Researcher: The target is an ABC-three component system protein from Flavobacteriaceae, possibly a single domain of it: MAEFKQNAGPNSEQYASEGTMYIKKGIHFHYEKPVDEKYIQYLKLVEEFEEEVENGDSNIGDFIDKLLYYTNRSYDDKLDLKEKLKLGGYNESYYKKANALKEKYAMNFSVDELSISAQKIHAYILAEVSYRFFLHINPFIEENYSKVDISELINIKVVEPIEAILSQKNVLNIYKEDIMCMIYFLTGNCHINWN

The starting design is a 78-residue minibinder: SVEALIAAARAMRREVARRPSTKLTDYLGRVLSRLIDDLEGFAERNPGGSDPENTAFVISKGEELLRKIARKLEEEDQ

Here is the predicted structure of the unmutated complex.
């Protein structure tokens, strides 16, 4: 806790990563295991997807409520991606790259909207991205950590753990870049804030 | 072009809207409306193809989605 208020910016990677702050001191005692329930839940969704593919396209329903929550622009959302990043202190060049990633995900996602099982996987991963950002990233943004430190925290606390889940069986071909795309997609849809 | 894709998506949405209202056709109408909104936003932010690699990706994915929707409509007709 104290190291979040010091001149921890340049060396904060070891301090800001609370789940990894024990790496040098025997991480096995306090390390959060990423394997158990998350892998089980994800793998169940993968089985549903594989059954849908094997049995042919059976998408006859509507969007699932959980997916709609993450993909709809809230009527309360008055700030788009550009404005949210500007409030977080990011410049136009950063916005342009982030927006390209957001648009890339939106198009990939649109193709998967025709499959209920793919919708469930997207909703699961979007929920995980949103939760991990809120839990592990937002507190350090609120404490005005440097953009370099925030970028490293995003990689360690959001991108890598989610990539590990997906790598169990990556049926939708979602990789590290796509996870970054999801972060910016959720930012534009008012589920992630950078200020 | 993104404008040609938007025109194609709008044409398909009109075709879906002329069909009897069913769970499938209502759903496809919402999918097409979301696609059109996304493409129009993309075109507004990227006038004149200012990001050619991303523009090609967007067109490719939008065409893939339209093909899948056309296939589902054809399957319903049988």
């Amino acid at each position: 806790m104290a190291e979040f208020k010091q001149n921890a910016g340049p060396n904060s990677e070891q301090y800001a990563s609370e789940g990894t702050m024990y790496i040098k001191k025997g991480i096995h005692f306090h390390y959060e295991k990423p394997v158990d329930e998350k892998y089980i839940q994800y793998l169940k969704l993968v089985e549903e997807f594989e059954e849908e593919v094997e049995n042919g396209d059976s998408n006859i329903g509507d969007f699932i409520d959980k997916l709609l929550y993450y993909t709809n622009r809230s009527y309360d959302d008055k700030l788009d991606l550009k404005e949210k990043l500007k409030l977080g202190g990011y410049n136009e060049s950063y916005y342009k790259k982030a927006n390209a990633l957001k648009e890339k995900y939106a198009m990939n996602f649109s193709v998967d909207e025709l499959s209920i099982s793919a919708q469930k996987i997207h909703a699961y991963i979007l929920a995980e991205v949103s939760y991990r950002f809120f839990l592990h990233i937002n507190p350090f943004i609120e404490e005005n950590y440097s953009k370099v430190d925030i970028s490293e925290l995003i990689n360690i606390k959001v991108v890598e753990p989610i990539e590990a889940i997906l790598s169990q069986k990556n049926v939708l071909n979602i990789y590290k870049e796509d996870i970054m795309c999801m972060i910016y997609f959720l930012t534009g849809n008012c589920h992630i804030n950078w200020n | 072009s993104v404008e040609a894709l938007i025109a194609a998506a709008r044409a398909m949405r009109r075709e879906v809207a002329r069909r009897p209202s069913t769970k499938l056709t209502d759903y496809l109408g919402r999918v097409l409306s979301r696609l059109i909104d996304d493409l129009e936003g993309f075109a507004e932010r990227n006038p004149g193809g200012s990001d050619p690699e991303n523009t090609a990706f967007v067109i490719s994915k939008g065409e893939e989605l339209l093909r899948k929707i056309a296939r589902k409509l054809e399957e319903e007709d049988q």

Where do they meet?

Modeller: The site includes the target's helical face from Asn99 to Glu113, the adjoining Leu114, and a loop from Asp57 to Phe63. It mixes hydrophobic side chains, such as Met107 and Val111, with acidic ones, such as Asp62, Glu103 and Glu113. The binder faces it with helices 2 and 3. Every structure and binding outcome here is computed, and none is measured.

Researcher: Take F42W/F57I/E64D. The binder's Phe42 packs against the target's Glu103, Phe57 against Lys104 and Asn108, and Glu64 against Val111. Does this variant outperform the starting design?

Modeller: No, it is predicted to underperform by a wide margin. It has no reliable docked position, so its contacts are unknown. Reshaping three contacting side chains may spoil the fit, but none can be singled out.

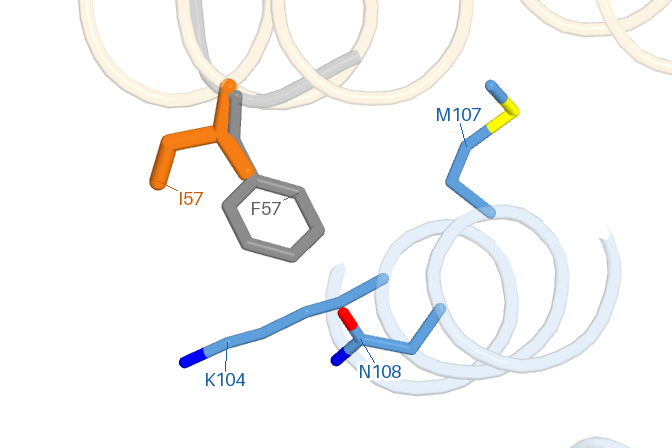
F57I laid onto the earlier design's pose near Lys104, Met107 and Asn108, with the old side chain gray, the new one orange and the target's residues blue. Each close-up shows one of several predicted models, with close polar atoms joined by dashes; a bond that most other predictions lack is treated as absent in the text.

Researcher: The binder's Leu28 grazes the target's Leu114, and Val58 rests on Met107. Is binding preserved in L28E/V58I?

Modeller: No, predicted binding is greatly reduced, and again the complex is uncertain. A charge in place of a helix 2 leucine could disturb hydrophobic packing, or isoleucine could crowd Met107.

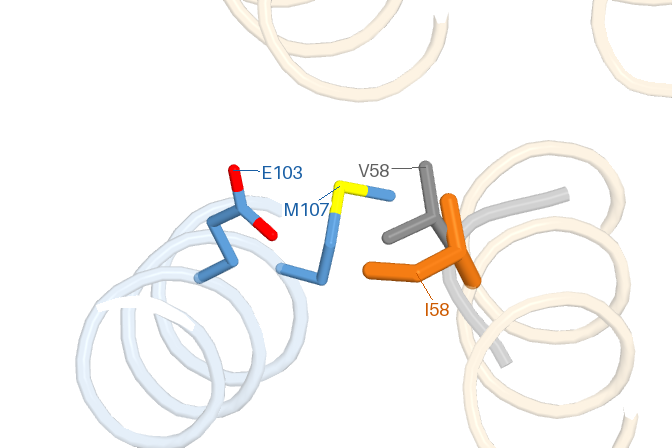
V58I beside the target's Glu103 and Met107.

Researcher: Quick question: does L24V/L39K/F57S make it bind better? The binder's Leu24 has no steady target contact, Leu39 packs against Met107, and Phe57 against Lys104 and Asn108.

Modeller: No, it is expected to bind far worse, with no trustworthy placement on the target. Lysine and serine probably strip useful hydrophobic surface from the interface.

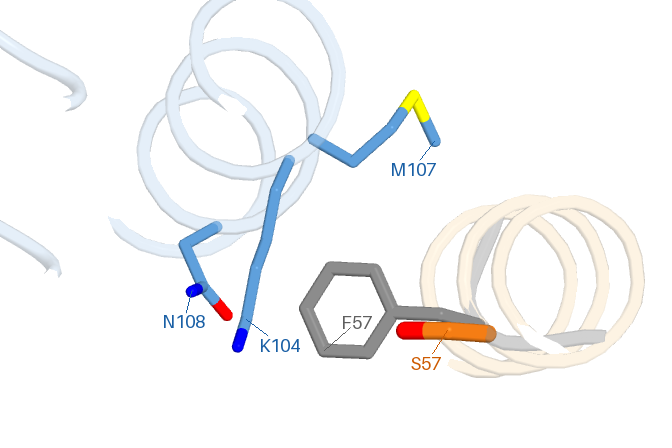
F57S laid onto the earlier design's pose near the target's Lys104, Met107 and Asn108.

Researcher: In helix 3, Asn54 only brushes the target's Ala100, Glu103 and Lys104, while Ala70 makes no lasting contact. With N54Q/A70S, would binding suffer?

Modeller: Yes, predicted binding suffers. The substitutions are chemically mild, and without a dependable model of the complex the loss is unexplained.

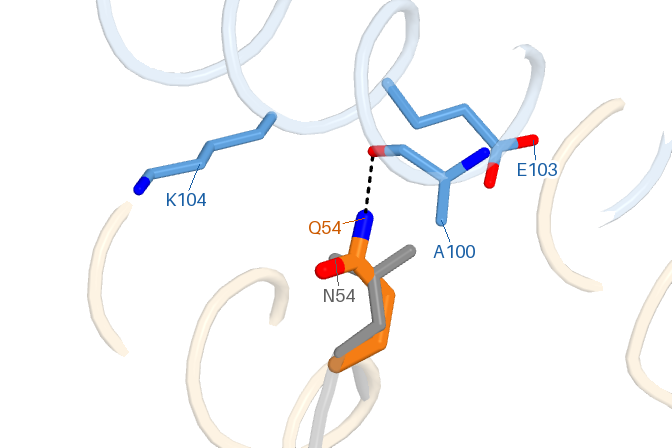
N54Q beside the target's Ala100, Glu103 and Lys104.

Researcher: Would I regret ordering L28E/D38Y/L65Q? The binder's Leu28 skims Leu114, Asp38 skims Ala106 and Ser110, and Leu65 packs against Ser110, Val111 and Leu114.

Modeller: Probably, since computed binding gets worse and the docking is unresolved. Making two leucines polar could weaken the hydrophobic packing, and tyrosine may be too bulky at 38. The starting design remains the parent sequence.

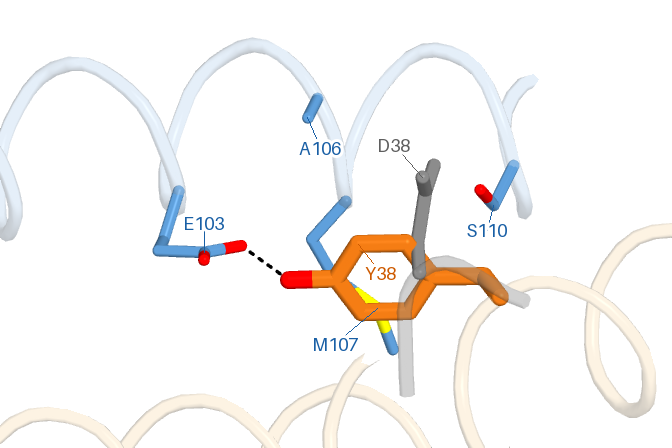
D38Y near the target's Glu103, Ala106, Met107 and Ser110.

Researcher: D38L/N54H changes two marginal contacts, the binder's Asp38 near Ala106 and Ser110 and its Asn54 near Ala100, Glu103 and Lys104. Does it outperform the parent sequence?

Modeller: Yes, it outperforms in the predictions and becomes the parent sequence. Leu38 packs against Ala106 and Met107, a nonpolar patch that plausibly suits leucine better than a carboxylate. His54 lies against Ala100 and Lys104 and hydrogen-bonds to Glu103, as its ring can both pack and donate a hydrogen bond. Either substitution or both could supply the gain. Elsewhere, the binder's Lys23 reaches Asp62, while Leu39 leaves Met107 and Ile69 leaves Leu114.

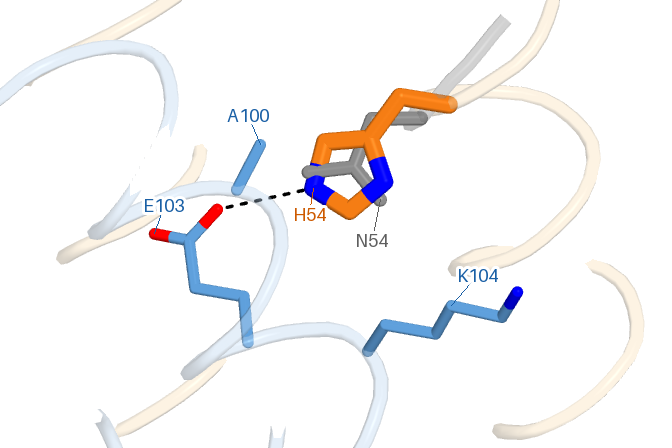
N54H beside the target's Ala100, Glu103 and Lys104.

Researcher: The binder's Tyr27 packs against Phe63 and Glu113, and hydrogen-bonds to Gln119 and the Glu113 backbone. His54 has the contacts you just described. Is binding preserved in Y27H/H54K?

Modeller: No, it is reduced in the model. His27 keeps Phe63 and bonds to the backbones of Gly61 and Glu113, but loses Gln119. Lys54 forms a salt bridge with Glu103 and gives up the packing on Ala100 and Lys104. An exposed salt bridge may be poor compensation for the ring's fit, though His27 could also be responsible.

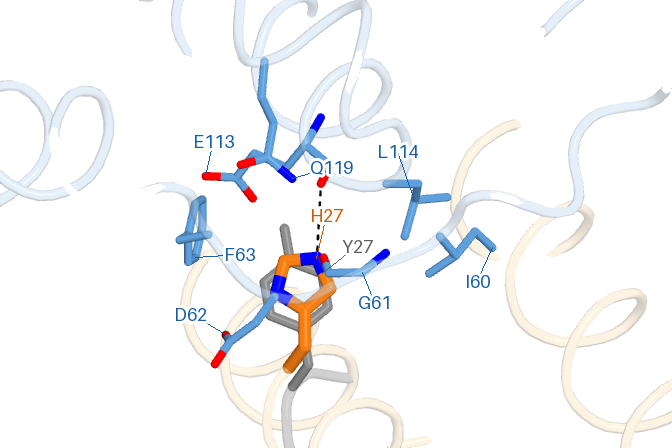
Y27H among the target's Gly61, Phe63, Glu113 and Gln119.

Researcher: Does R10K/Y27V/R45S improve binding? Arg10 in helix 1 has no steady target contact, Tyr27 has that same packing and hydrogen bonding, and Arg45 forms a salt bridge with the target's Glu103.

Modeller: Yes, predicted binding goes up, and this becomes the parent sequence. Val27 packs against Ile60 and Phe63, Ser45 hydrogen-bonds to Glu103, and Lys10 stays off the interface. The binder's Leu39 regains Met107, and Phe57 picks up Asn108. A small hydrophobic side chain may fit the target's loop more comfortably, although the credit can't be divided. The tyrosine's hydrogen bonds and the arginine's salt bridge appear dispensable here.

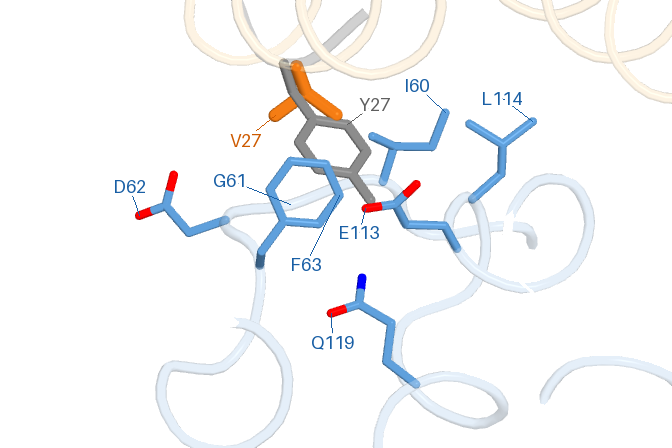
Y27V near the target's Ile60, Phe63, Glu113 and Gln119.

Researcher: Neither Leu5 in helix 1 nor Ala70 in helix 3 touches the target consistently. If L5A/A70S were made, would binding suffer?

Modeller: No, it is predicted to improve, so both substitutions join the parent sequence. The contacts don't explain this: neither new residue engages the target, and the binder loses the Ser45 bond to Glu103 and the Lys68 contact with Leu114. A70S also appeared in a weaker variant, so its own effect is unclear.

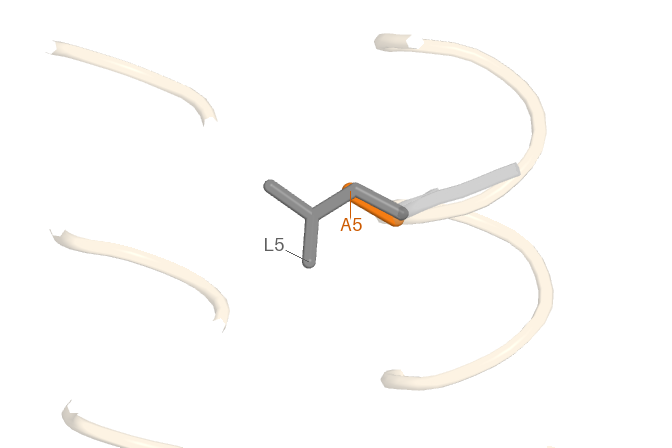
L5A, with no target residue close enough to be drawn.

Researcher: Is L38M/N46R/L65S an order I'd regret? The binder's Leu38 sits on Ala106 and Met107, Asn46 in the loop hydrogen-bonds to Glu103, and Leu65 covers Ser110, Val111 and Leu114.

Modeller: Probably, as modelled binding gets worse. Met38 keeps only Ala106, Arg46 makes a salt bridge with Glu103, and Ser65 trades the leucine's packing for a hydrogen bond to the Ser110 backbone. Contacts with Ile60 and Phe63 also slip. Uncovering Val111 and Leu114 is a likely cost, consistent with the earlier variant containing L65Q.

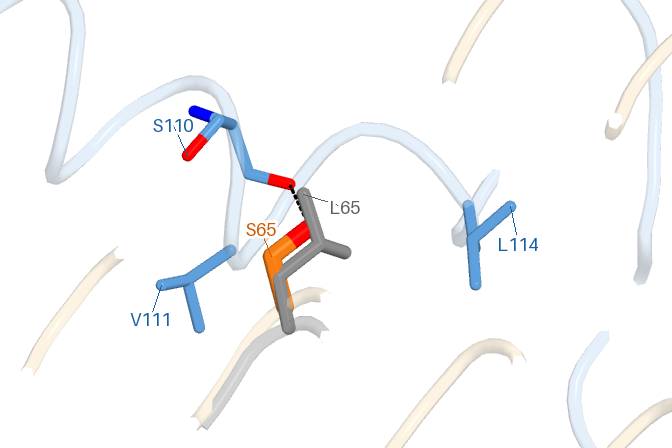
L65S beside the target's Ser110, Val111 and Leu114.

Researcher: In the parent sequence, Leu35 now only grazes the target's Met107, and Phe42 only grazes Glu103. Does L35M/F42L outperform it?

Modeller: No, it underperforms badly in the predictions. The new side chains touch the same residues just as lightly, yet the binder's Val27 loses Ile60, Val31 loses Phe63 and Leu39 loses Met107. The original pair may help hold helix 2 in position.

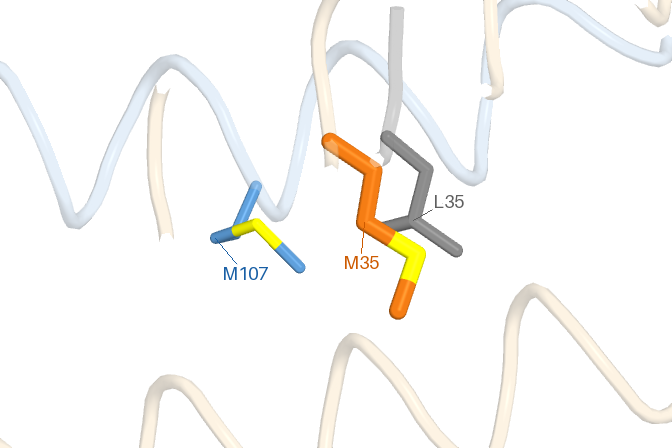
L35M beside the target's Met107.

Researcher: The binder's His54 packs against Ala100 and bonds to Glu103, and Phe57 leans on Lys104. Is binding preserved in H54Q/F57Y?

Modeller: No, computed binding falls sharply. Gln54 still packs against Ala100 and bonds to its backbone, but lets go of Glu103, as does the binder's Asn46. Tyr57 stays on Lys104. Losing the hold on Glu103 may matter, though every variant replacing Phe57 has also fared far worse.

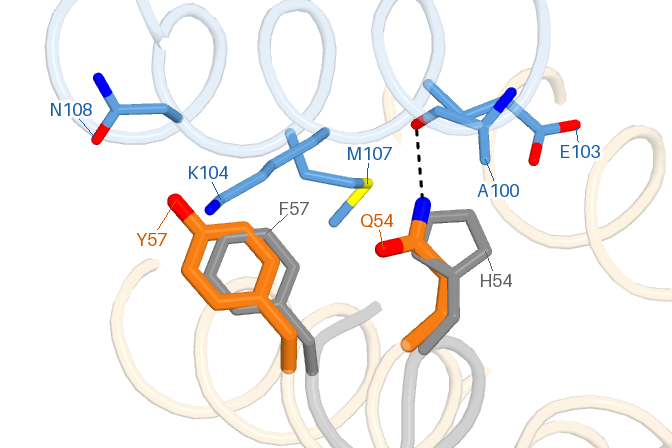
H54Q/F57Y near the target's Ala100, Glu103, Lys104 and Asn108.

Researcher: Does L39K/G62S/I69V make it bind better? The binder's Leu39 packs against Met107, its Gly62 is at the fringe of that methionine, and its Ile69 is at the fringe of Leu114.

Modeller: No, it is predicted to bind far worse. Lys39 makes no stable target contact, Ser62 and Val69 remain peripheral, and Asn46 loses Glu103. The binder's Phe42 gains Glu103 and Phe57 gains Met107, evidently without compensating. As in the earlier L39K variant, a charge probably sits poorly beside the methionine.

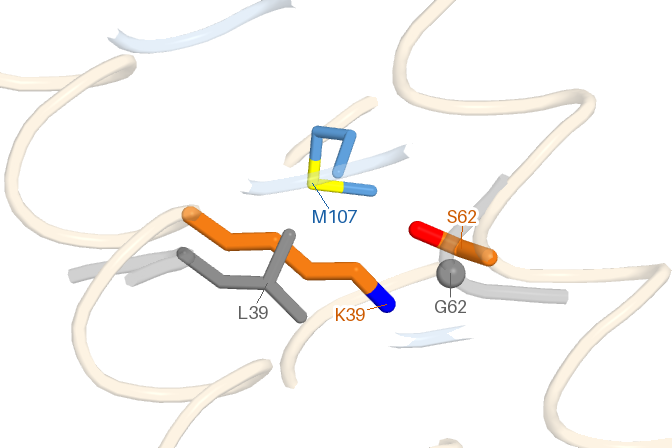
L39K/G62S beside the target's Met107.

Researcher: The binder's Lys23 lies against the target's Gly61 and Asp62, and Leu38 against Ala106 and Met107. Would binding suffer with K23H/L38M?

Modeller: Yes, it is expected to suffer. His23 swaps that packing for a hydrogen bond to the Ile60 backbone, while Met38 keeps both partners. The binder's Arg30 and Val31 lose Phe63, though Arg34 gains it, and Lys68 loses Val111. Lysine may better complement the acidic loop, and flexible methionine may pack less firmly than leucine, but neither is tested alone.

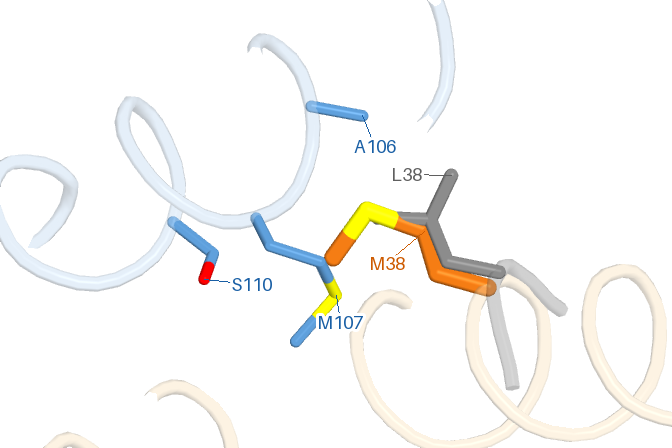
L38M beside the target's Ala106, Met107 and Ser110.

Researcher: The binder's Glu64 packs against Val111, and Ile69 just brushes Leu114. Would I regret ordering E64F/I69Y?

Modeller: Probably, because predicted binding gets worse. Phe64 keeps Val111, and Tyr69 now packs against Leu114, as does the binder's Leu28. However, Arg30 loses Phe63, Leu39 loses Met107 and Asn46 loses Glu103. The added bulk may shift the binder enough to loosen those contacts.

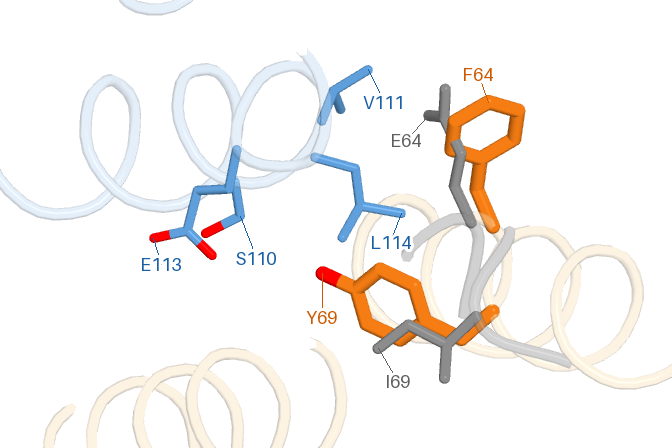
E64F/I69Y near the target's Ser110, Val111, Glu113 and Leu114.

Researcher: Which design is best overall?

Modeller: The one carrying L5A/R10K/Y27V/D38L/R45S/N54H/A70S. It is predicted to bind far better than the start, with a confidently modelled interface: SVEAAIAAAKAMRREVARRPSTKLTDVLGRVLSRLIDLLEGFAESNPGGSDPEHTAFVISKGEELLRKISRKLEEEDQ

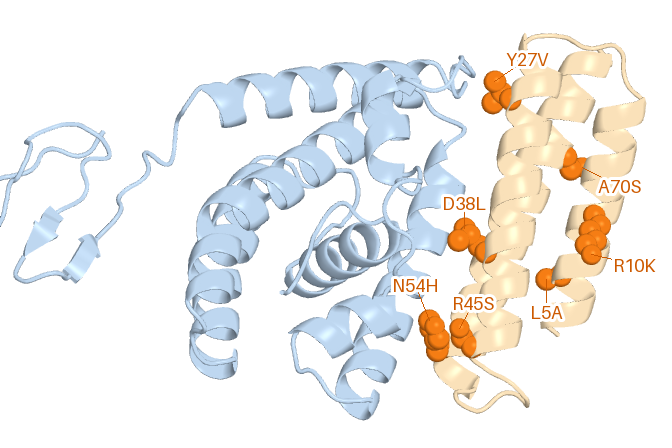
The whole final complex, with the target pale blue, the binder pale orange and side chains that differ from the start as orange spheres.

Researcher: So what does this target want from a binder?

Modeller: The predictions favor a hydrophobic centre, with the binder's Leu38, Leu39 and Val58 around the target's Met107, and Leu65 over Val111 and Leu114. Lys61 also covers Met107 and Val111 while bonding to Asn108. Near the target's loop, they favor compact nonpolar side chains, with Leu24 and Val27 on Ile60 and Val31 on Phe63.

Around that centre, the binder's Arg30, Arg34 and Lys72 pair with the target's Asp62, Glu113 and Asp57 respectively, and Lys23 rests on the loop. At the other end, His54 and Asn46 hydrogen-bond to Glu103, and Phe57 packs against Lys104.

The predictions disfavor variants that put charged or polar residues at binder positions 28, 39 or 65, add aromatic bulk at 64 and 69, or replace Phe57, His54, Leu38 or the lightly touching Leu35 and Phe42. Because the substitutions always come in groups, each preference for a single position is an inference.